# Antibody Fv variants against a Ruminococcus DUF2185 protein

The target was the DUF2185 domain-containing protein from Ruminococcus.

Target sequence: MKNTFPFADSPDVAVFTCCHITDEGEPVLYVSHDDDGYWQFLCGGHHSNEDARLVSLQYIYKLDNTVGETAELGDGQSAERSAVGEKWVVL

Starting Fv, with heavy (H:) and light (L:) chains each numbered sequentially: VH: QVQLVQSGAEVKKPGASVKVSCKASGYTFTRYLIHWVRQAPGQGLEWMGWIKPKDGSTNYAQKVQGRVTMTADTSTSTAYMDLRSLRSDDTAVYYCARFDITQRSAVWGQGTTVTVSS VL: DIVMTQTPLSLSVTPGQPASISCKSSQSLDNKRVFHFTYWYLQKPGQPPQLLIYEVSNRASGVPDRFSGSGSGTDFTLKISRVEAEDVGIYYCMQKDKGVLTFGQGTKVEIK

Here is the predicted structure of the unmutated complex.
Amino acid sequence: MKNTFPFADSPDVAVFTCCHITDEGEPVLYVSHDDDGYWQFLCGGHHSNEDARLVSLQYIYKLDNTVGETAELGDGQSAERSAVGEKWVVL
Amino acid sequence: QVQLVQSGAEVKKPGASVKVSCKASGYTFTRYLIHWVRQAPGQGLEWMGWIKPKDGSTNYAQKVQGRVTMTADTSTSTAYMDLRSLRSDDTAVYYCARFDITQRSAVWGQGTTVTVSS
Amino acid sequence: DIVMTQTPLSLSVTPGQPASISCKSSQSLDNKRVFHFTYWYLQKPGQPPQLLIYEVSNRASGVPDRFSGSGSGTDFTLKISRVEAEDVGIYYCMQKDKGVLTFGQGTKVEIK
Repeated sequence: MKNTFPFADSPDVAVFTCCHITDEGEPVLYVSHDDDGYWQFLCGGHHSNEDARLVSLQYIYKLDNTVGETAELGDGQSAERSAVGEKWVVL
Repeated sequence: QVQLVQSGAEVKKPGASVKVSCKASGYTFTRYLIHWVRQAPGQGLEWMGWIKPKDGSTNYAQKVQGRVTMTADTSTSTAYMDLRSLRSDDTAVYYCARFDITQRSAVWGQGTTVTVSS
Repeated sequence: DIVMTQTPLSLSVTPGQPASISCKSSQSLDNKRVFHFTYWYLQKPGQPPQLLIYEVSNRASGVPDRFSGSGSGTDFTLKISRVEAEDVGIYYCMQKDKGVLTFGQGTKVEIK
């Protein structure tokens, strides 16, 4: 089966995530796609600047393929979910 | 080497227009926004807006809306800023800039001086 | 709309002495769900701005370790531990929110 990457962006582009996901195993519950094409994939909590981690988009997708359901978020959109397996709500 | 090279200085009368060019090299032009920032004499930096070369979409600062048009020519890797109905308070140095998506690095053009006087 | 307020607007420093520049944002970007950072730029006389500090506290490539950034909430600070002649210029803080860049008014640093 061919590997299918749902984002239009290159798998190698840099994105922000938080240490709660990379270091502490929390799920991705909040996704932001800013007006300038900037992606953030975050836990559901609030963040301090020290929490920021820079990873590839591919890293996030391999960590949790269900973030791919947000691939169609346009510039300036965000989405959240209450848990993995729940539906994304565009904000 | 990423570079942004701007067109030369301009002297204009009130009511005229100016079009500043910004030629990009050393990277894939369509992958990054081009921002425009100006600086009036003795004053701070003022963001004017950006253009996405990929699709031509723009975002303009409120203070210049209605008078500015930003465009990009992907065949020449050149961004343009066209400011119309010039006033004396449009006298400034105009910069184009490319930021990395994470803003951990930035490349600025050398600046273009636009002088508006009668 | 974010307003970035810098203090002081002008600073005259004896070579080798420290300098400190404050930047206050009209709204806190901490404790939001997404990351929004403060950046510092230096514009040397006759040059375009150059990035000094990214993401509040990280020095950009080639920036000497006498420069440091700190802060949280609405309050951010750039410190120069020992001002040198090549540090003269105008320092700007900047934040980006939804693709819009907002600069502080600038702080002119001079050697006395």

All structures and binding changes described here were computed predictions, not experimental observations.

## H:Leu33→Phe and L:Glu55→Asp

In the starting design, the first template, H:Leu33 rested against target Asp36 and L:Glu55 against target Phe16 (residues without a prefix are the target's throughout). Replacing both was predicted to diminish binding, so the template stayed unchanged.

H:Phe33 reached Asp35 as well as Asp36, but L:Asp55 had no lasting contact, and H:Arg104 left Leu54. The shorter acid probably could not reach Phe16, although neither replacement was tested alone.

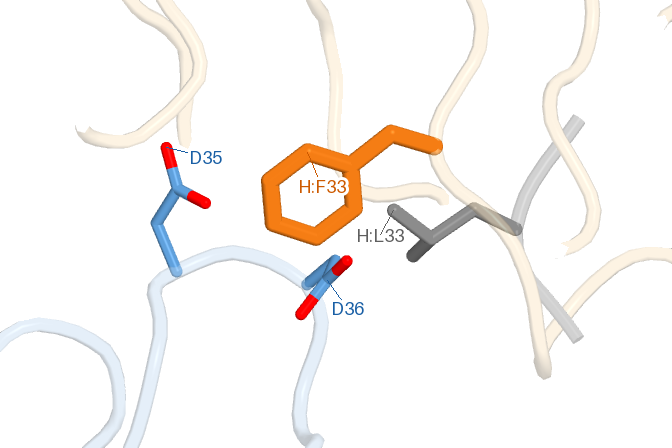
H:Leu33→Phe is shown near Asp35 and Asp36, with the old side chain gray, the new one orange and target residues blue. These views use one predicted model apiece and draw its polar contacts as dashes; some don't hold up in repeat predictions, and the text doesn't count them.

## H:Ile101→Pro and L:Val34→Tyr

H:Ile101 in CDR-H3 lay against Gly37 and Tyr38, while L:Val34 in CDR-L1 touched Tyr30 and Leu42. The modelled interaction got much stronger, and this variant became the template.

H:Pro101 sat on Asp36 and Gly37, L:Tyr34 kept only Tyr30, and L:Asp30 gained a hydrogen bond to the Asn49 backbone. Proline may have stiffened its loop in a suitable shape, and tyrosine may have offered Tyr30 a broader surface. Their contributions could not be separated.

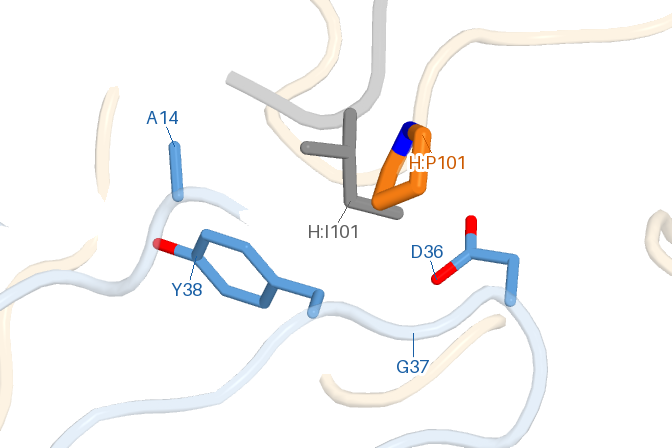
H:Ile101→Pro is shown beside Asp36, Gly37 and Tyr38.

## H:Arg31→Lys and L:Lys96→Arg

H:Arg31 in CDR-H1 made no persistent contact, whereas L:Lys96 in CDR-L3 formed salt bridges with Asp34 and Asp36 and leaned on Tyr38. The calculation favored the pair, and both were carried forward.

H:Lys31 remained unengaged, and L:Arg96 kept the lysine's partners. Arginine's flat guanidinium group may have better suited carboxylates beside an aromatic ring, but the contacts alone did not explain the gain or assign it to either replacement.

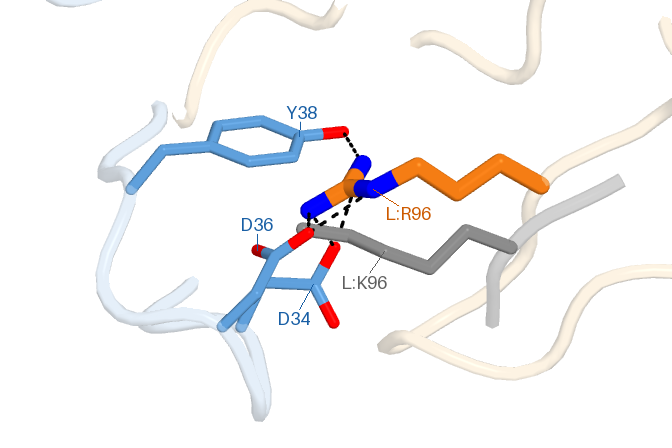
L:Lys96→Arg is shown with Asp34, Asp36 and Tyr38.

## L:Asp30→Gln

L:Asp30 in CDR-L1 was hydrogen-bonded to the backbone of Asn49. Glutamine here was predicted to be harmful and was not kept.

The new side chain only grazed His47 and Ser48, and L:Phe35 also lost its contact with Asn49. Aspartate's short reach and charged oxygens apparently made it the better acceptor for that backbone amide.

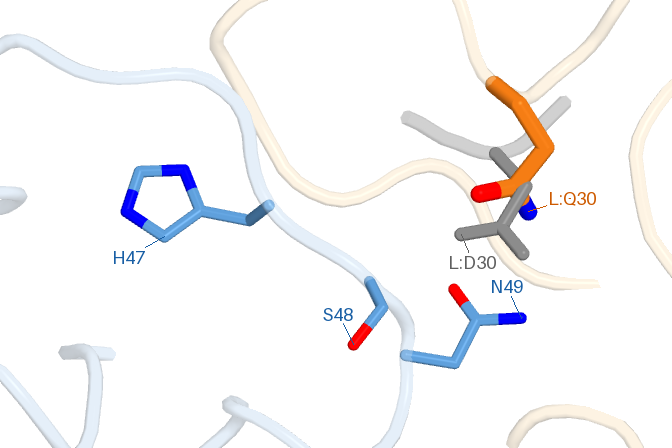
L:Asp30→Gln is shown near His47, Ser48 and Asn49.

## L:Arg96→Pro

Proline replaced the arginine that paired with Asp34 and Asp36 and lay against Tyr38. This was predicted to diminish binding sharply, and the template retained arginine.

L:Pro96 held none of those contacts. Removing a positive charge from this acidic patch was the likeliest cause, though proline could also have strained CDR-L3.

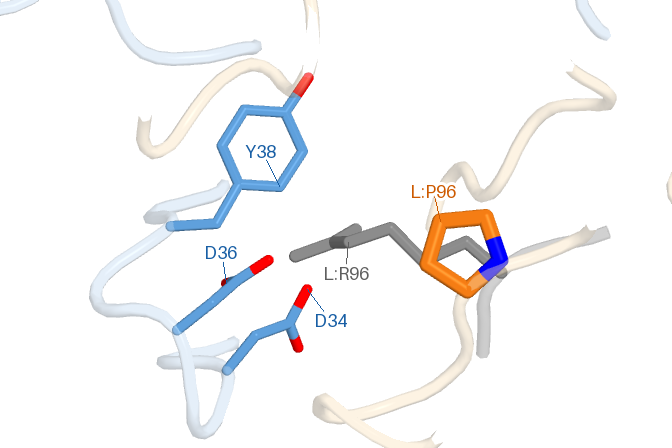
L:Arg96→Pro is shown with Asp34, Asp36 and Tyr38.

## L:Phe35→His

L:Phe35 in CDR-L1 nestled among Cys18, Gln40, Leu42, His47, Asn49, Asp51 and Ala52, with its backbone hydrogen-bonded to Gln40. Histidine was predicted to be harmless but no real improvement, so phenylalanine stayed.

L:His35 lost Cys18 and Asn49, kept the other contacts, and formed hydrogen bonds to the backbones of Thr17 and Ser48. These polar interactions plausibly made up for the reduced packing of the smaller ring.

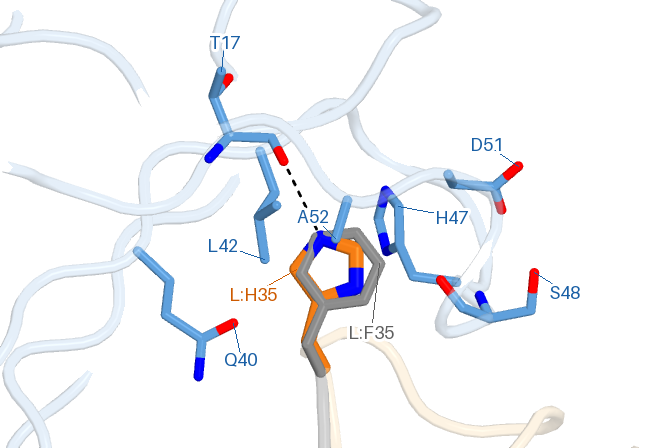
L:Phe35→His is shown among Thr17, Gln40, Leu42, His47 and Ser48.

## L:Phe37→Tyr

Further along CDR-L1, L:Phe37 touched Phe16, Asn49 and Ala52. Adding a hydroxyl to its ring was strongly disfavored by the calculation, and the variant was dropped.

L:Tyr37 still met Phe16 and Asn49 but lost Ala52, while L:Phe35 traded its packing against Gln40 for Phe16. The site may have lacked room or a partner for the hydroxyl, shifting both rings.

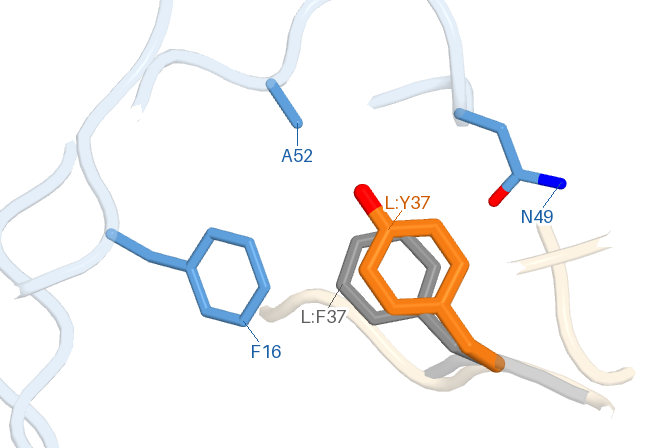
L:Phe37→Tyr is shown beside Phe16, Asn49 and Ala52.

## L:Arg33→Asp

L:Arg33 in CDR-L1 lay along Tyr30, formed a salt bridge with Glu80 and hydrogen-bonded to His47 through its backbone. With the charge reversed, the modelled interaction got weaker, leaving the template as it was.

L:Asp33 kept only Tyr30. The backbone pairing of L:Asn31 and L:Lys32 with His47 also disappeared, as did the bond from L:Asp30 to Asn49. The salt bridge therefore seemed to help position this whole stretch.

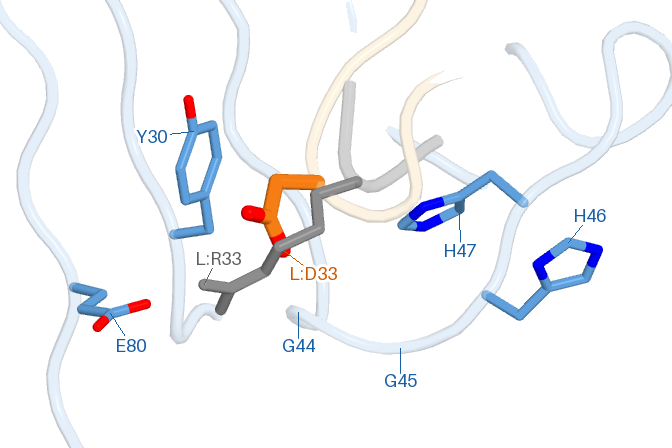
L:Arg33→Asp is shown with Tyr30, His47 and Glu80.

## L:Phe35→His and L:Lys98→Ser

Histidine again replaced L:Phe35 in the pocket around Gln40 and Leu42, while serine replaced L:Lys98, a CDR-L3 residue touching Asp34. Together they were predicted to be very harmful, and neither was kept.

L:His35 bonded to the Thr17 backbone but this time not to Ser48, and L:Ser98 merely brushed Asp34, Asp35 and Asp36. Because histidine alone had been neutral on this template, the loss pointed to L:Ser98 or to the combination, perhaps through reduced positive charge near the aspartates.

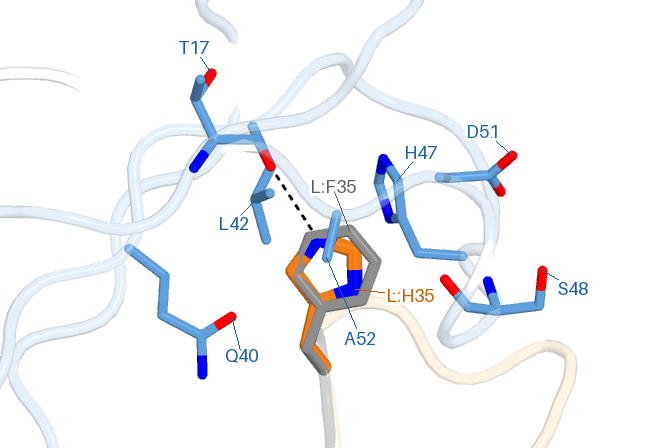
L:Phe35→His is shown among Thr17, Gln40, Leu42, Asp51 and Ala52.

## L:Gly99→Lys

L:Gly99 in CDR-L3 had only a glancing contact with Asp36. Lysine was predicted to boost binding greatly, and the variant became the template.

L:Lys99 lay against Asp34 and Asp36 and formed salt bridges with Asp35 and Asp75. Meanwhile H:Lys52 switched its salt bridge from Asp75 to Asp35, and H:Trp50 lost Asp35. The gain from this single replacement probably came from extending a long, positive side chain into an acidic cluster that glycine had left underused.

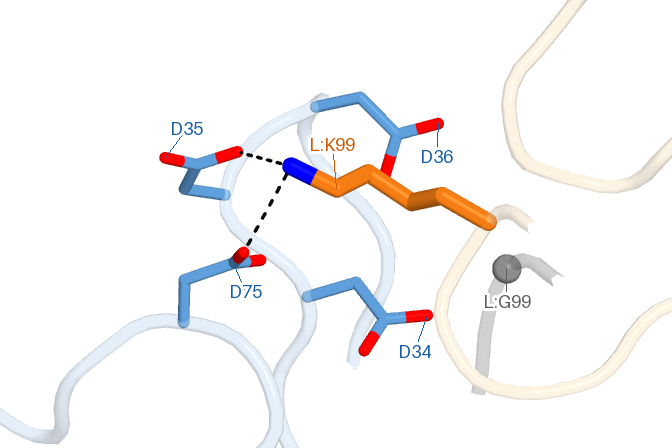
L:Gly99→Lys is shown with Asp34, Asp35, Asp36 and Asp75.

## L:Asp30→Arg and L:Val56→Glu

Both original residues met Asn49: L:Asp30 bonded to its backbone, and L:Val56 in CDR-L2 rested against it. The calculation disfavored the variant, which was set aside.

L:Glu56 hydrogen-bonded to Asn49, but L:Arg30 scarcely reached His47, and L:Asn31 and L:Lys32 lost their backbone pairing with that histidine. As with glutamine earlier, giving up the aspartate's bond may have loosened CDR-L1, although a cost from the glutamate could not be excluded.

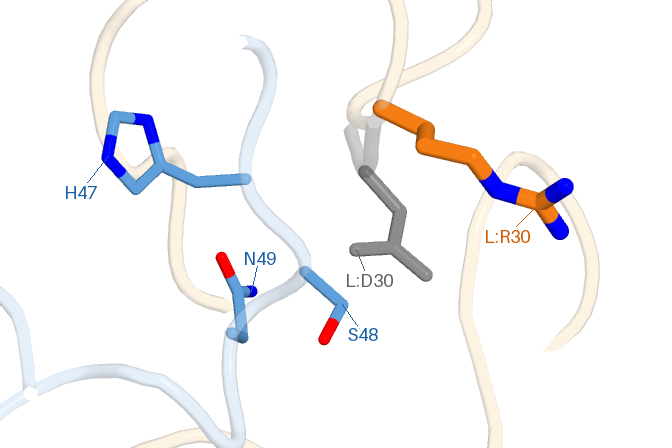
L:Asp30→Arg is shown near His47, Ser48 and Asn49.

## H:Lys52→Leu and L:Asp30→Ser

H:Lys52 in CDR-H2 formed a salt bridge with Asp35, and L:Asp30 held the Asn49 backbone. Replacing them made the modelled interaction far weaker, and both originals stayed.

The variant could not be placed reliably on the target, so its contacts were unknown. Leucine could not supply a salt bridge, and serine may have been a poorer backbone partner, but either explanation remained conjecture.

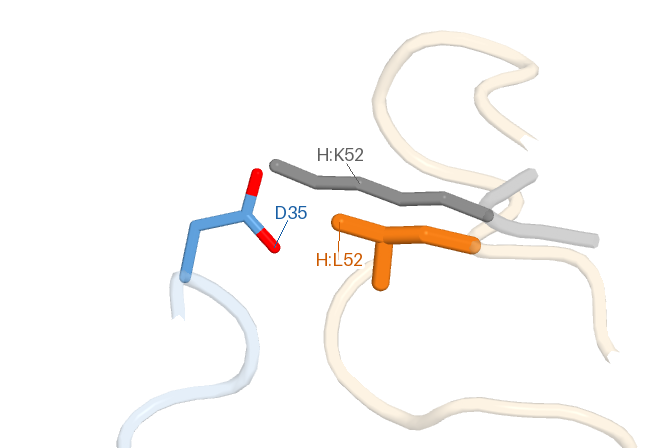
H:Lys52→Leu is shown near Asp35, with the variant laid onto the template's pose.

## L:Tyr34→Leu

L:Tyr34 rested against Tyr30. Leucine in its place was predicted to diminish binding severely and was not adopted.

No dependable binding geometry emerged, so contacts could not explain the result. Together with the earlier variant that replaced valine here, it suggested a preference for tyrosine over aliphatic side chains, without establishing what H:Pro101 had contributed.

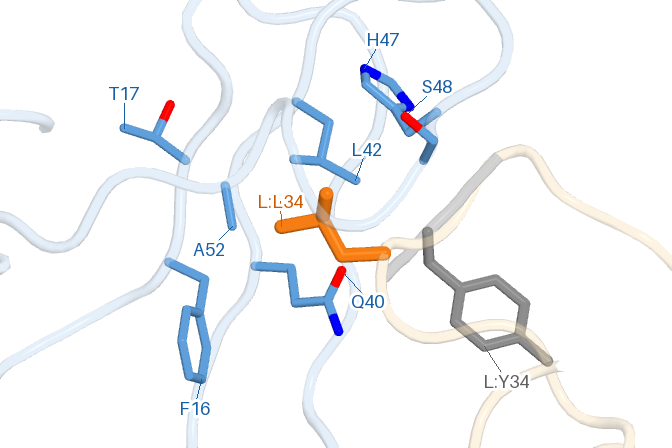
L:Tyr34→Leu is shown with Phe16, Gln40, Leu42 and His47.

## H:Arg104→Lys and L:Asn31→Gly

H:Arg104 in CDR-H3 lay against Leu54, while L:Asn31 paired backbone to backbone with His47. These replacements were heavily disfavored by the calculation and were discarded.

H:Lys104 hardly met Leu54, whereas L:Gly31 kept the His47 pairing and added a backbone bond to His46. Elsewhere, H:Lys52 moved from Asp35 to Asp75, and H:Asp55 came near the like-charged Asp75. Poorer packing, repulsion or glycine's flexibility might each have contributed.

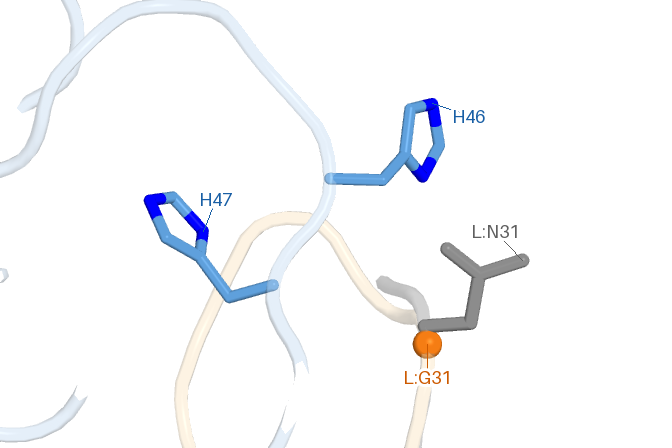
L:Asn31→Gly is shown beside His46 and His47.

## L:Phe35→Asn and L:Lys98→Arg

L:Phe35 filled the pocket around Gln40 and Leu42, and in this template L:Lys98 touched Gly76. The pair of replacements was predicted to be highly harmful, and the template stood.

L:Asn35 hydrogen-bonded to Gln40 and the Thr17 backbone but packed only against Ala52. L:Arg98 lay against Asp34, bonded to Ser32, and paired its backbone with those of Asp35 and Asp36. Since histidine alone had been tolerated at L:35, losing the ring was a plausible cause, though the arginine was never tested separately.

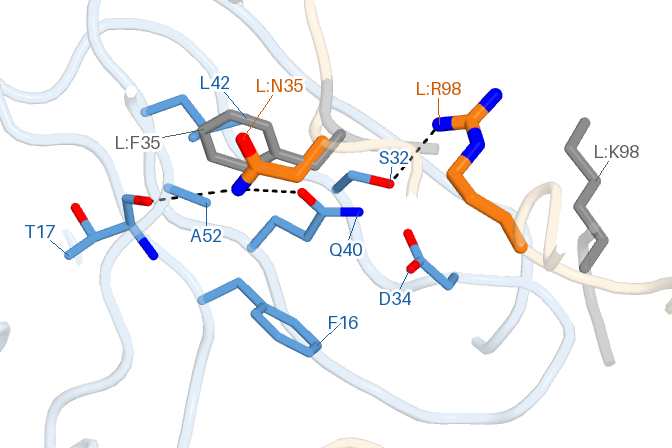
L:Phe35→Asn and L:Lys98→Arg are shown with Thr17, Ser32, Asp34, Gln40 and Ala52.

## The final design and what the predictions favored

The best design carried H:Arg31→Lys, H:Ile101→Pro, L:Val34→Tyr, L:Lys96→Arg and L:Gly99→Lys. Its interface was modelled with confidence, and its predicted binding was far stronger than that of the start.

Final sequence: VH: QVQLVQSGAEVKKPGASVKVSCKASGYTFTKYLIHWVRQAPGQGLEWMGWIKPKDGSTNYAQKVQGRVTMTADTSTSTAYMDLRSLRSDDTAVYYCARFDPTQRSAVWGQGTTVTVSS VL: DIVMTQTPLSLSVTPGQPASISCKSSQSLDNKRYFHFTYWYLQKPGQPPQLLIYEVSNRASGVPDRFSGSGSGTDFTLKISRVEAEDVGIYYCMQRDKKVLTFGQGTKVEIK

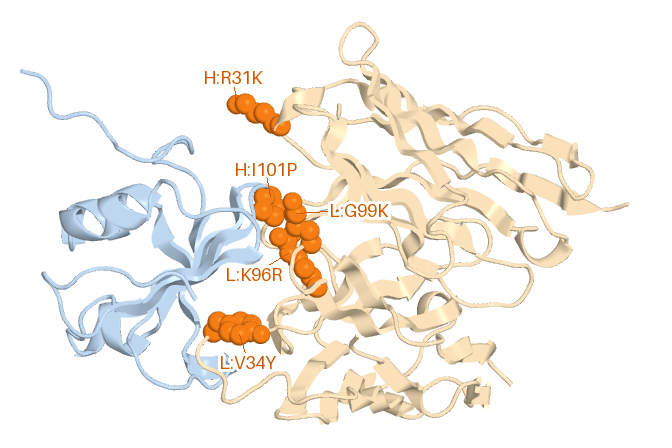
The final complex is shown with the target pale blue, the binder pale orange and side chains that differ from the start as orange spheres.

The predictions favored long, positive side chains facing Asp34, Asp35, Asp36 and Asp75. Single replacements supported L:Arg96 and L:Lys99, while the case for H:Lys52 and L:Lys98 rested on paired changes.

In CDR-L1, they favored rings: tyrosine at L:34 against Tyr30, phenylalanine or histidine at L:35 in the pocket, and phenylalanine at L:37 against Phe16 and Ala52. L:Asp30 and L:Arg33 appeared to align the intervening backbone with His47. In CDR-H3, proline at H:101 and arginine at H:104 accompanied better predictions, though neither was isolated.

The changes to avoid, according to the calculations, were removing positive charge near the aspartates or Glu80, replacing L:Asp30, giving up a ring at L:34 or probably L:35, and adding a hydroxyl at L:37.